# Shaping a minibinder against a Streptomyces recombinase domain

A tyrosine on one of the target's helices offers a binder both an aromatic ring to lean on and a hydroxyl for hydrogen bonding. Nearby lie a phenylalanine, a tryptophan and loops rich in charged residues. The target is a Streptomyces protein containing a resolvase/invertase-type recombinase catalytic domain, and the binder is a 91-residue miniprotein. All structures here are models, and every effect on binding is predicted from them rather than measured.

Target sequence: MGVERFKVIVYVCTAANADLSLSRQECIEHAEMYGWDVVATIVDNTGLSAPQGRTGLSEAVERIKANEAGAILTAYRSMISPRQDEYDQIVAEVEEVGGFLAVRDRER

Starting binder: QELYFYAPGNNPNLVEVLIRPGNIIQLAYRDKKRKRNYLVTAEIIRVKDDRLLVRTLGRPHRGRLVPPDEELRVRVVRRPDGSFAQTVEAV

Structure prediction before any mutation:
Amino acid sequence: MGVERFKVIVYVCTAANADLSLSRQECIEHAEMYGWDVVATIVDNTGLSAPQGRTGLSEAVERIKANEAGAILTAYRSMISPRQDEYDQIVAEVEEVGGFLAVRDRER
Amino acid sequence: QELYFYAPGNNPNLVEVLIRPGNIIQLAYRDKKRKRNYLVTAEIIRVKDDRLLVRTLGRPHRGRLVPPDEELRVRVVRRPDGSFAQTVEAV
Repeated sequence: MGVERFKVIVYVCTAANADLSLSRQECIEHAEMYGWDVVATIVDNTGLSAPQGRTGLSEAVERIKANEAGAILTAYRSMISPRQDEYDQIVAEVEEVGGFLAVRDRER
Repeated sequence: QELYFYAPGNNPNLVEVLIRPGNIIQLAYRDKKRKRNYLVTAEIIRVKDDRLLVRTLGRPHRGRLVPPDEELRVRVVRRPDGSFAQTVEAV
């Protein structure tokens, strides 16, 4: 009977013009530092201007709602949105379903 | 200044140094009663074996608020593979 680690979903997106492989690794290392369990890594390759939008982010939110994880962990604020109003709305959506958004580097 | 629980290469002595009364840590946990997940900053008040008593320092990051000065129990367990786990229990 062991203690279960806090579960997170790592989310990365090309919209931040970042090296996705490095960003994913940085999020995994961040989770290891906190003792969090990364239960999934979700990648949006289409960017914010893609015609299909951000289906990966929507999937991550739905998994929080289903209690499959407690938070979304991403590398940069800009991976969520470069626009403050859109960023704040996404934060509110994650909180509405009972999770929180964790950002490794809040200054990019 | 924040302190994180840290599992650097299976070094239990480093974890013990970081977990002392007076140190500030950051915790993520799920409150099953409220059905919400929180990220909180807390001060370690007391340490006994693998258990901590901590007190929250203000509002949790972006989540449903844990009131200031709420006391939480935290259990820290080192797993056989060298990683560690922590969980928050009601006081």

Each design makes one or more swaps in the current lead, initially the starting binder, and is compared with it. Swapped residues always belong to the binder.

## 1. R30->Q

R30, on strand 3, lies against target N67 and hydrogen bonds to it. The design scores below the starting binder. Q30 only grazes target F6, the binder shifts, and contacts with target V3, R5 and the Y34 backbone disappear. Glutamine can hydrogen bond too, but may be too short to reach N67.

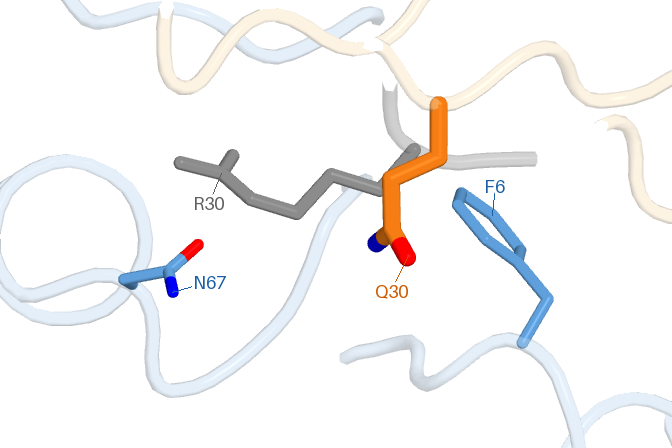
R30->Q beside target F6 and N67, with the old side chain gray, the new one orange and target residues blue. Each close-up shows one of several predicted models, with close polar atoms joined by dashes; the text follows the consensus of the predictions, so the two can differ.

## 2. A85->K

A85, on strand 7, rests against target R5. Predicted affinity falls. The lysine finds no stable partner and the binder moves: its Y6 meets target R5 and G35, while packing against target N67 and V3 is lost. A long, positive side chain probably fits poorly beside an arginine.

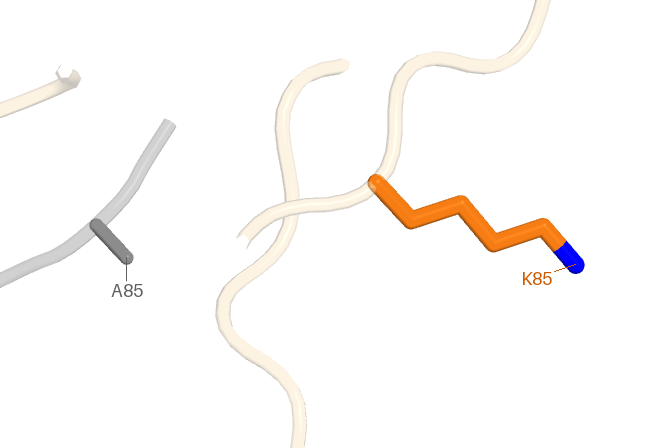
A85->K, with the old binder superimposed on the new pose.

## 3. R36->K

R36, on strand 4, hydrogen bonds to the backbone of target E95. The swap brings a predicted loss. Lysine keeps both the charge and the bond, yet binder R30 loses its packing against target N67, and binder R75 and T87 leave target V3. Even a conservative swap may disturb distant contacts.

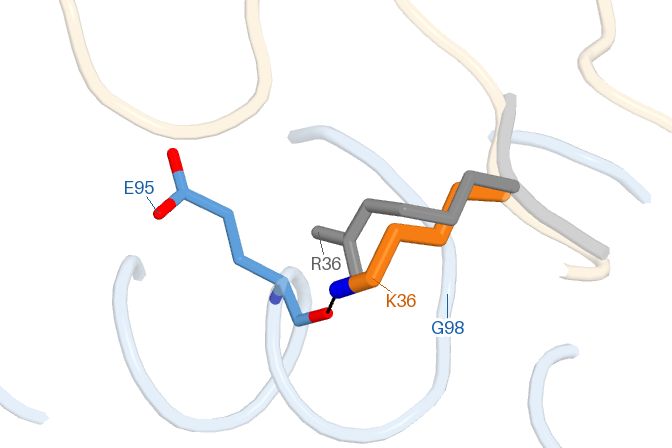
R36->K with target E95 and G98.

## 4. Y29->D + N37->I + A85->M

Y29, on strand 3, brushes target F6, and A85 meets target R5. N37, on strand 4, nestles against target F6, G70 and F100 and hydrogen bonds to the G98 backbone through both its main chain and its side chain.

This design ranks far lower, and the model cannot place it reliably. Replacing the well-connected asparagine with a branched, nonpolar residue is a plausible cause, but the three swaps cannot be separated.

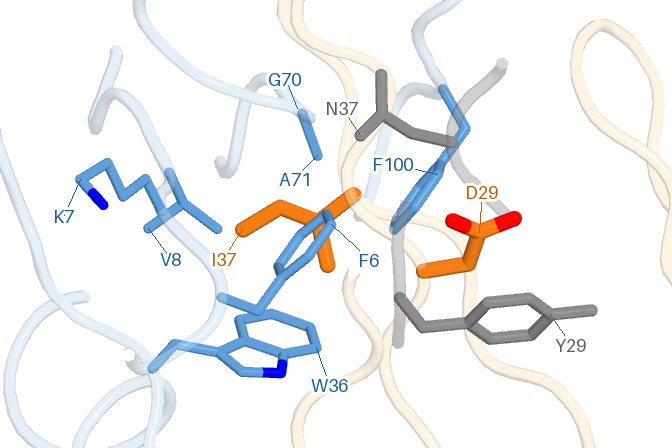
N37->I and Y29->D, superimposed on the earlier pose, with target F6, K7, V8, W36, G70, A71 and F100.

## 5. Y38->L + R75->E

Y38, on strand 4, skims target F100, while R75, on strand 6, lies against target V3. The pair scores below the current lead. L38 keeps the faint contact, E75 has no lasting partner, and binder R30 loses its packing against target N67. The shorter, negative glutamate may suit this edge less well, though either swap could be responsible.

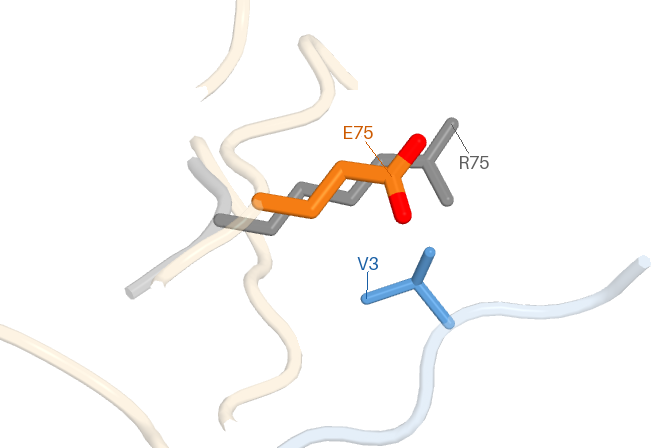
R75->E with target V3.

## 6. R62->G

R62 sits in a loop, in marginal contact with target E95. Predicted affinity rises, and this design becomes the current lead.

G62 merely brushes target V91, but binder R64 gains a backbone hydrogen bond with target E95, and binder R36 settles against target G98. Contacts from binder R75 to target V3 and from binder Q86 to the target Y34 backbone are lost. Removing a bulky side chain and freeing the backbone may let the loop sit better against the helix.

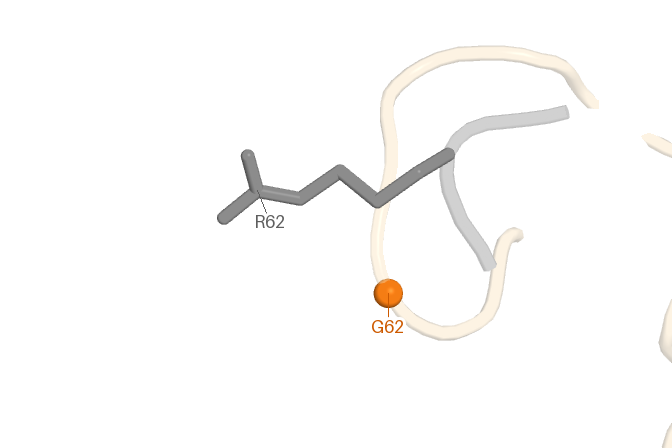
R62->G, with the old binder superimposed on the new pose.

## 7. E16->M + G63->T + F84->Y

E16, on strand 2, has no regular partner. Loop residue G63 grazes target V91 and E95, and F84, on strand 7, grazes target M33. Together the swaps give a predicted gain, and all three carry forward.

T63 lightly touches target L101, while M16 and Y84 make no persistent contact. The notable change is elsewhere: binder N11 now lies against target D105 and hydrogen bonds to it and to the R106 backbone, although binder R64 loses its backbone bond with target E95. The new polar anchor may explain the gain, but no single swap can take credit.

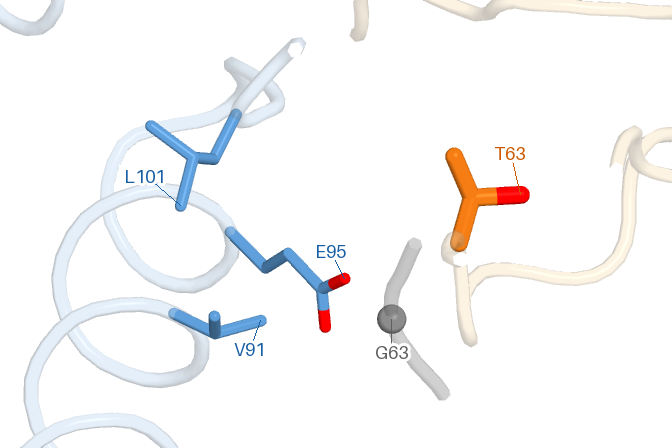
G63->T with target V91, E95 and L101.

## 8. P8->K + Q26->E + T87->S

P8, on strand 1, leans on target Y34. Q26, on strand 3, both contacts and hydrogen bonds to that tyrosine, and T87, on strand 7, meets target V3. The combination ranks lower.

Locally, things look sound. K8 bonds to the target R104 backbone, E26 preserves the Y34 interactions, and S87 keeps V3 while bonding to the target E4 backbone. However, binder N11 lets go of target D105 and R106, which may outweigh the new bonds.

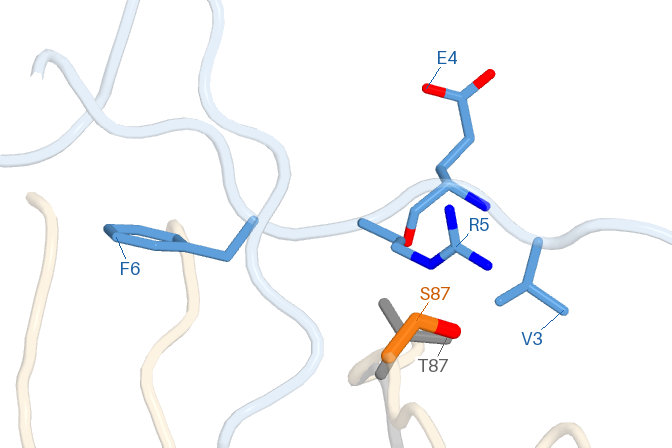
T87->S with target V3, E4, R5 and F6.

## 9. P21->V

P21 is a loop residue with no sustained target contact. Predicted affinity drops. Valine makes no such contact either, yet binder N11 again loses target D105 and R106. Proline restricts the backbone and may help hold the binder's shape, but the contacts do not explain this distant effect.

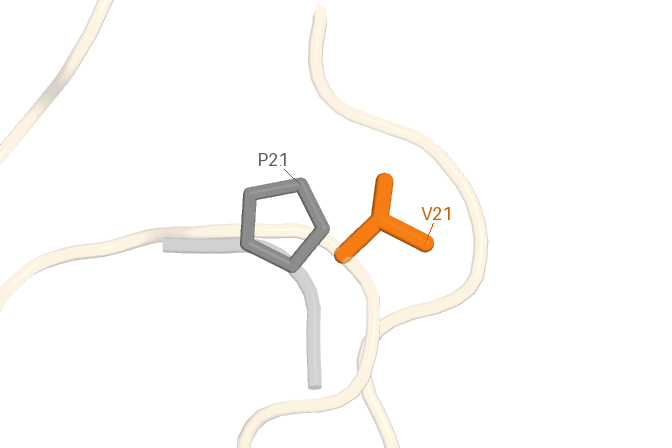
P21->V, with no target residue close enough to show.

## 10. Y29->M + R30->Y

On strand 3, Y29 brushes target F6 and R30 hydrogen bonds to target N67. The predicted loss is large, and no dependable binding arrangement emerges. A rigid ring may be unable to replace arginine's flexible reach, consistent with design 1. Y29 also changes in design 4, however, so its loss could matter as well.

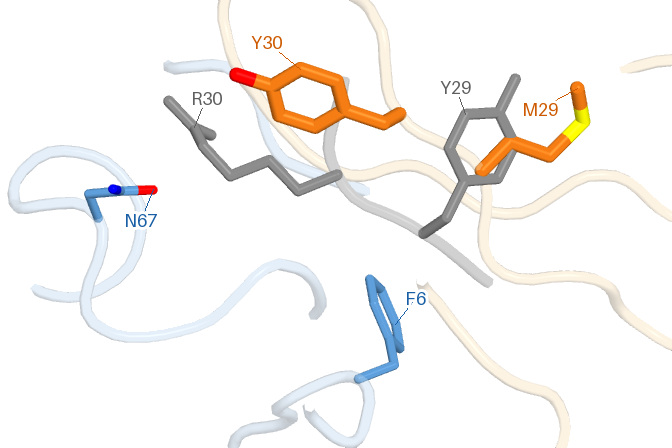
R30->Y and Y29->M with target F6 and N67.

## 11. H61->W

In the current lead, loop residue H61 rests against target R106 and hydrogen bonds to it. The tryptophan version scores below that lead. W61 hardly reaches R106, and binder L14 loses target H30, although binder R64 regains its backbone bond with target E95. The larger ring probably cannot reproduce histidine's compact polar fit.

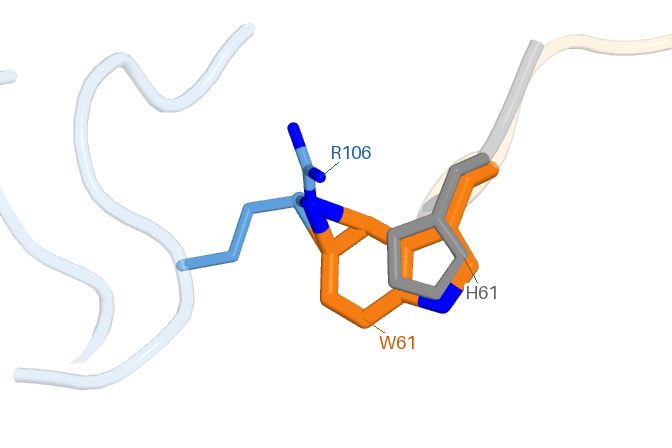
H61->W with target R106.

## 12. Y6->F + A7->V

Both positions lie on strand 1, where Y6 presses against target M33 and A7 skims target Y34. The result is a predicted loss. Phenylalanine keeps the M33 contact, but valine has no consistent partner. Binder L14 leaves target H30 and Y34, and binder N11 loses its bond to the target R106 backbone. The branched valine or the missing hydroxyl may alter how the strand sits.

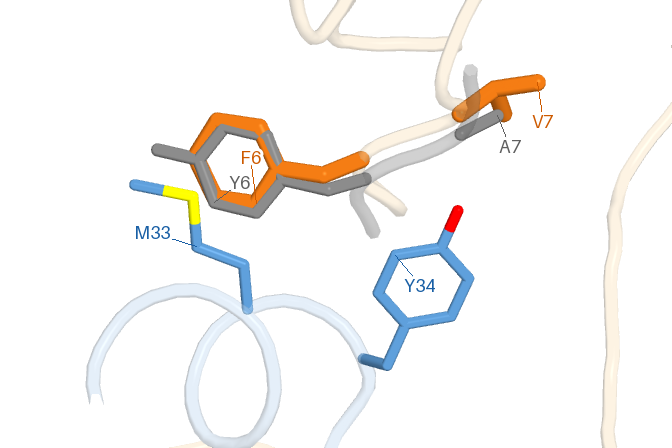
Y6->F and A7->V with target M33 and Y34.

## 13. L14->F + P60->K + G62->R

L14, on strand 2, fits against target H30, M33 and Y34. In the loop, P60 has no stable partner and G62 now grazes target R106. Predicted affinity falls sharply.

F14 retains only M33, and K60 remains unpartnered. R62 forms a salt bridge with target D88, and binder T63 gains packing and a backbone bond with target E95, but these do not compensate. A poorer fit at position 14 and the reversal of design 6 may both contribute.

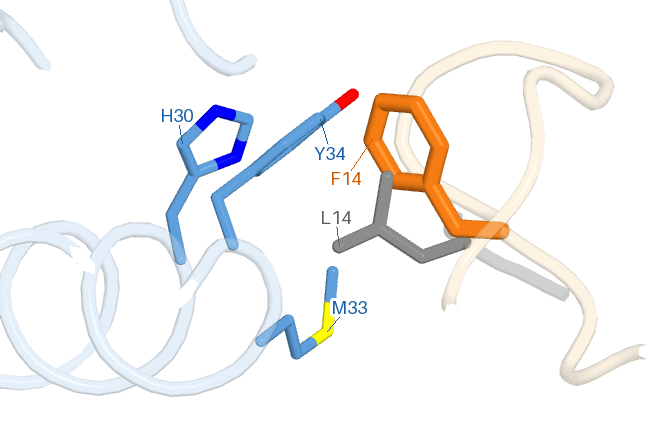
L14->F with target H30, M33 and Y34.

## 14. Y6->L + P12->V

Y6 contacts target M33, while loop residue P12 lies against target R104 and D105. This design ranks below the current lead. L6 only skims M33 and Y34, and V12 keeps D105 but loses R104. Both contacts thin out, and losing proline's rigidity may also loosen the loop carrying binder N11.

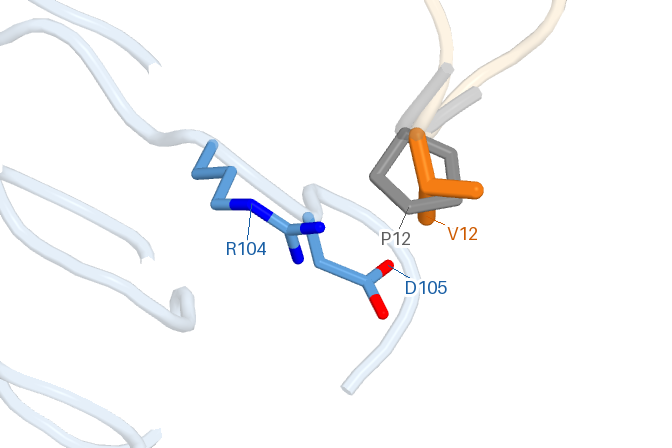
P12->V with target R104 and D105.

## 15. Y6->A + T87->S

Y6 again starts against target M33, and T87 against target V3. The design scores above the current lead and replaces it.

A6 now meets target Y34, while S87 only brushes target V3 and E4. Binder M16 takes up contact with target M33, and binder N11 adds packing against target R106 and E107. Alanine may allow a closer approach than tyrosine, phenylalanine or leucine. That remains an inference, since neither swap is tested alone.

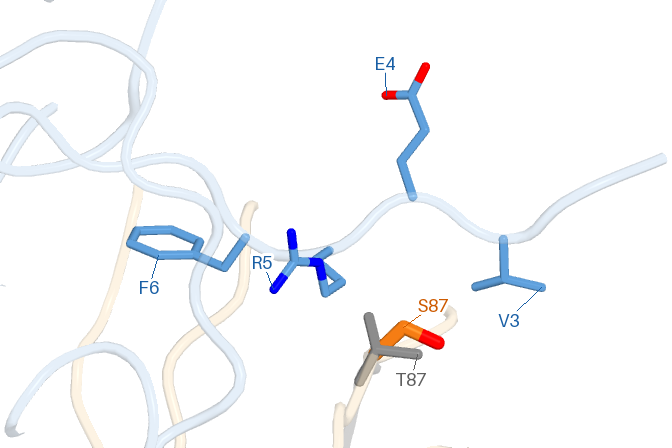
T87->S with target V3, E4, R5 and F6.

## 16. P8->K

In this lead, P8 no longer holds a regular target contact. The swap produces a large predicted loss.

K8 just grazes target Y34. Binder A6 gains target M33 and binder R64 makes its backbone bond with target E95, but binder N11 loses its hydrogen bonds to target D105 and R106 and its packing against R106. As design 8 also suggests, this proline may position the following loop.

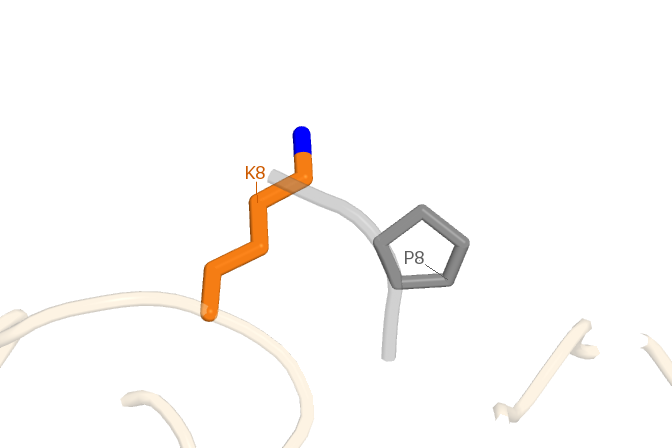
P8->K, with the old binder superimposed on the new pose.

## What this target wants from a binder

The best overall is design 15, carrying Y6->A + E16->M + R62->G + G63->T + F84->Y + T87->S. It ranks far above the starting binder, and its interface is predicted with confidence.

Final binder: QELYFAAPGNNPNLVMVLIRPGNIIQLAYRDKKRKRNYLVTAEIIRVKDDRLLVRTLGRPHGTRLVPPDEELRVRVVRRPDGSYAQSVEAV

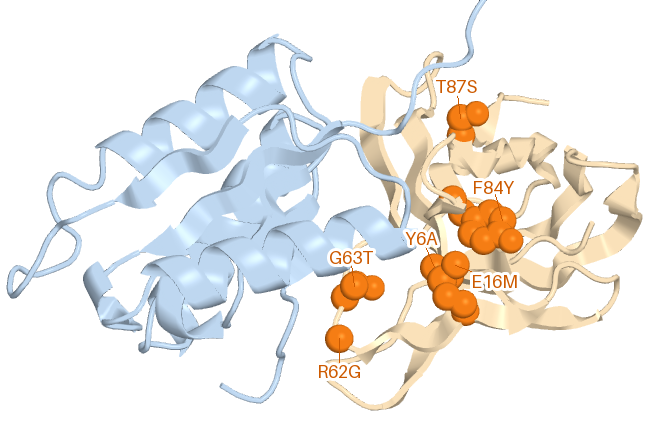
The final complex, with the target pale blue, the binder pale orange and side chains that differ from the start shown as orange spheres.

The predictions favor compact or flexible nonpolar side chains against the target helix bearing H30, M33 and Y34, supplied by binder A6, L14 and M16, with Q26 bonding to the tyrosine. Binder A28 and L39 cover the aromatic patch around target W36 and F100, though neither is varied here.

Around that core, the models favor well-placed polar groups. Binder N37 bonds to target G98, R30 to N67, and R36 and R64 engage E95. Binder N11, supported by P12, holds the target's D105 to E107 tail. Histidine is preferred over tryptophan at binder position 61, and glycine over arginine at 62.

The predictions argue against lysine at binder position 85 beside target R5, where binder R79 already brings a like charge close. They also discourage replacing binder P8 or P21, even when those prolines make no direct contact. Above all, they favor keeping the existing network intact, since a new hydrogen bond or salt bridge often fails to offset contacts lost elsewhere.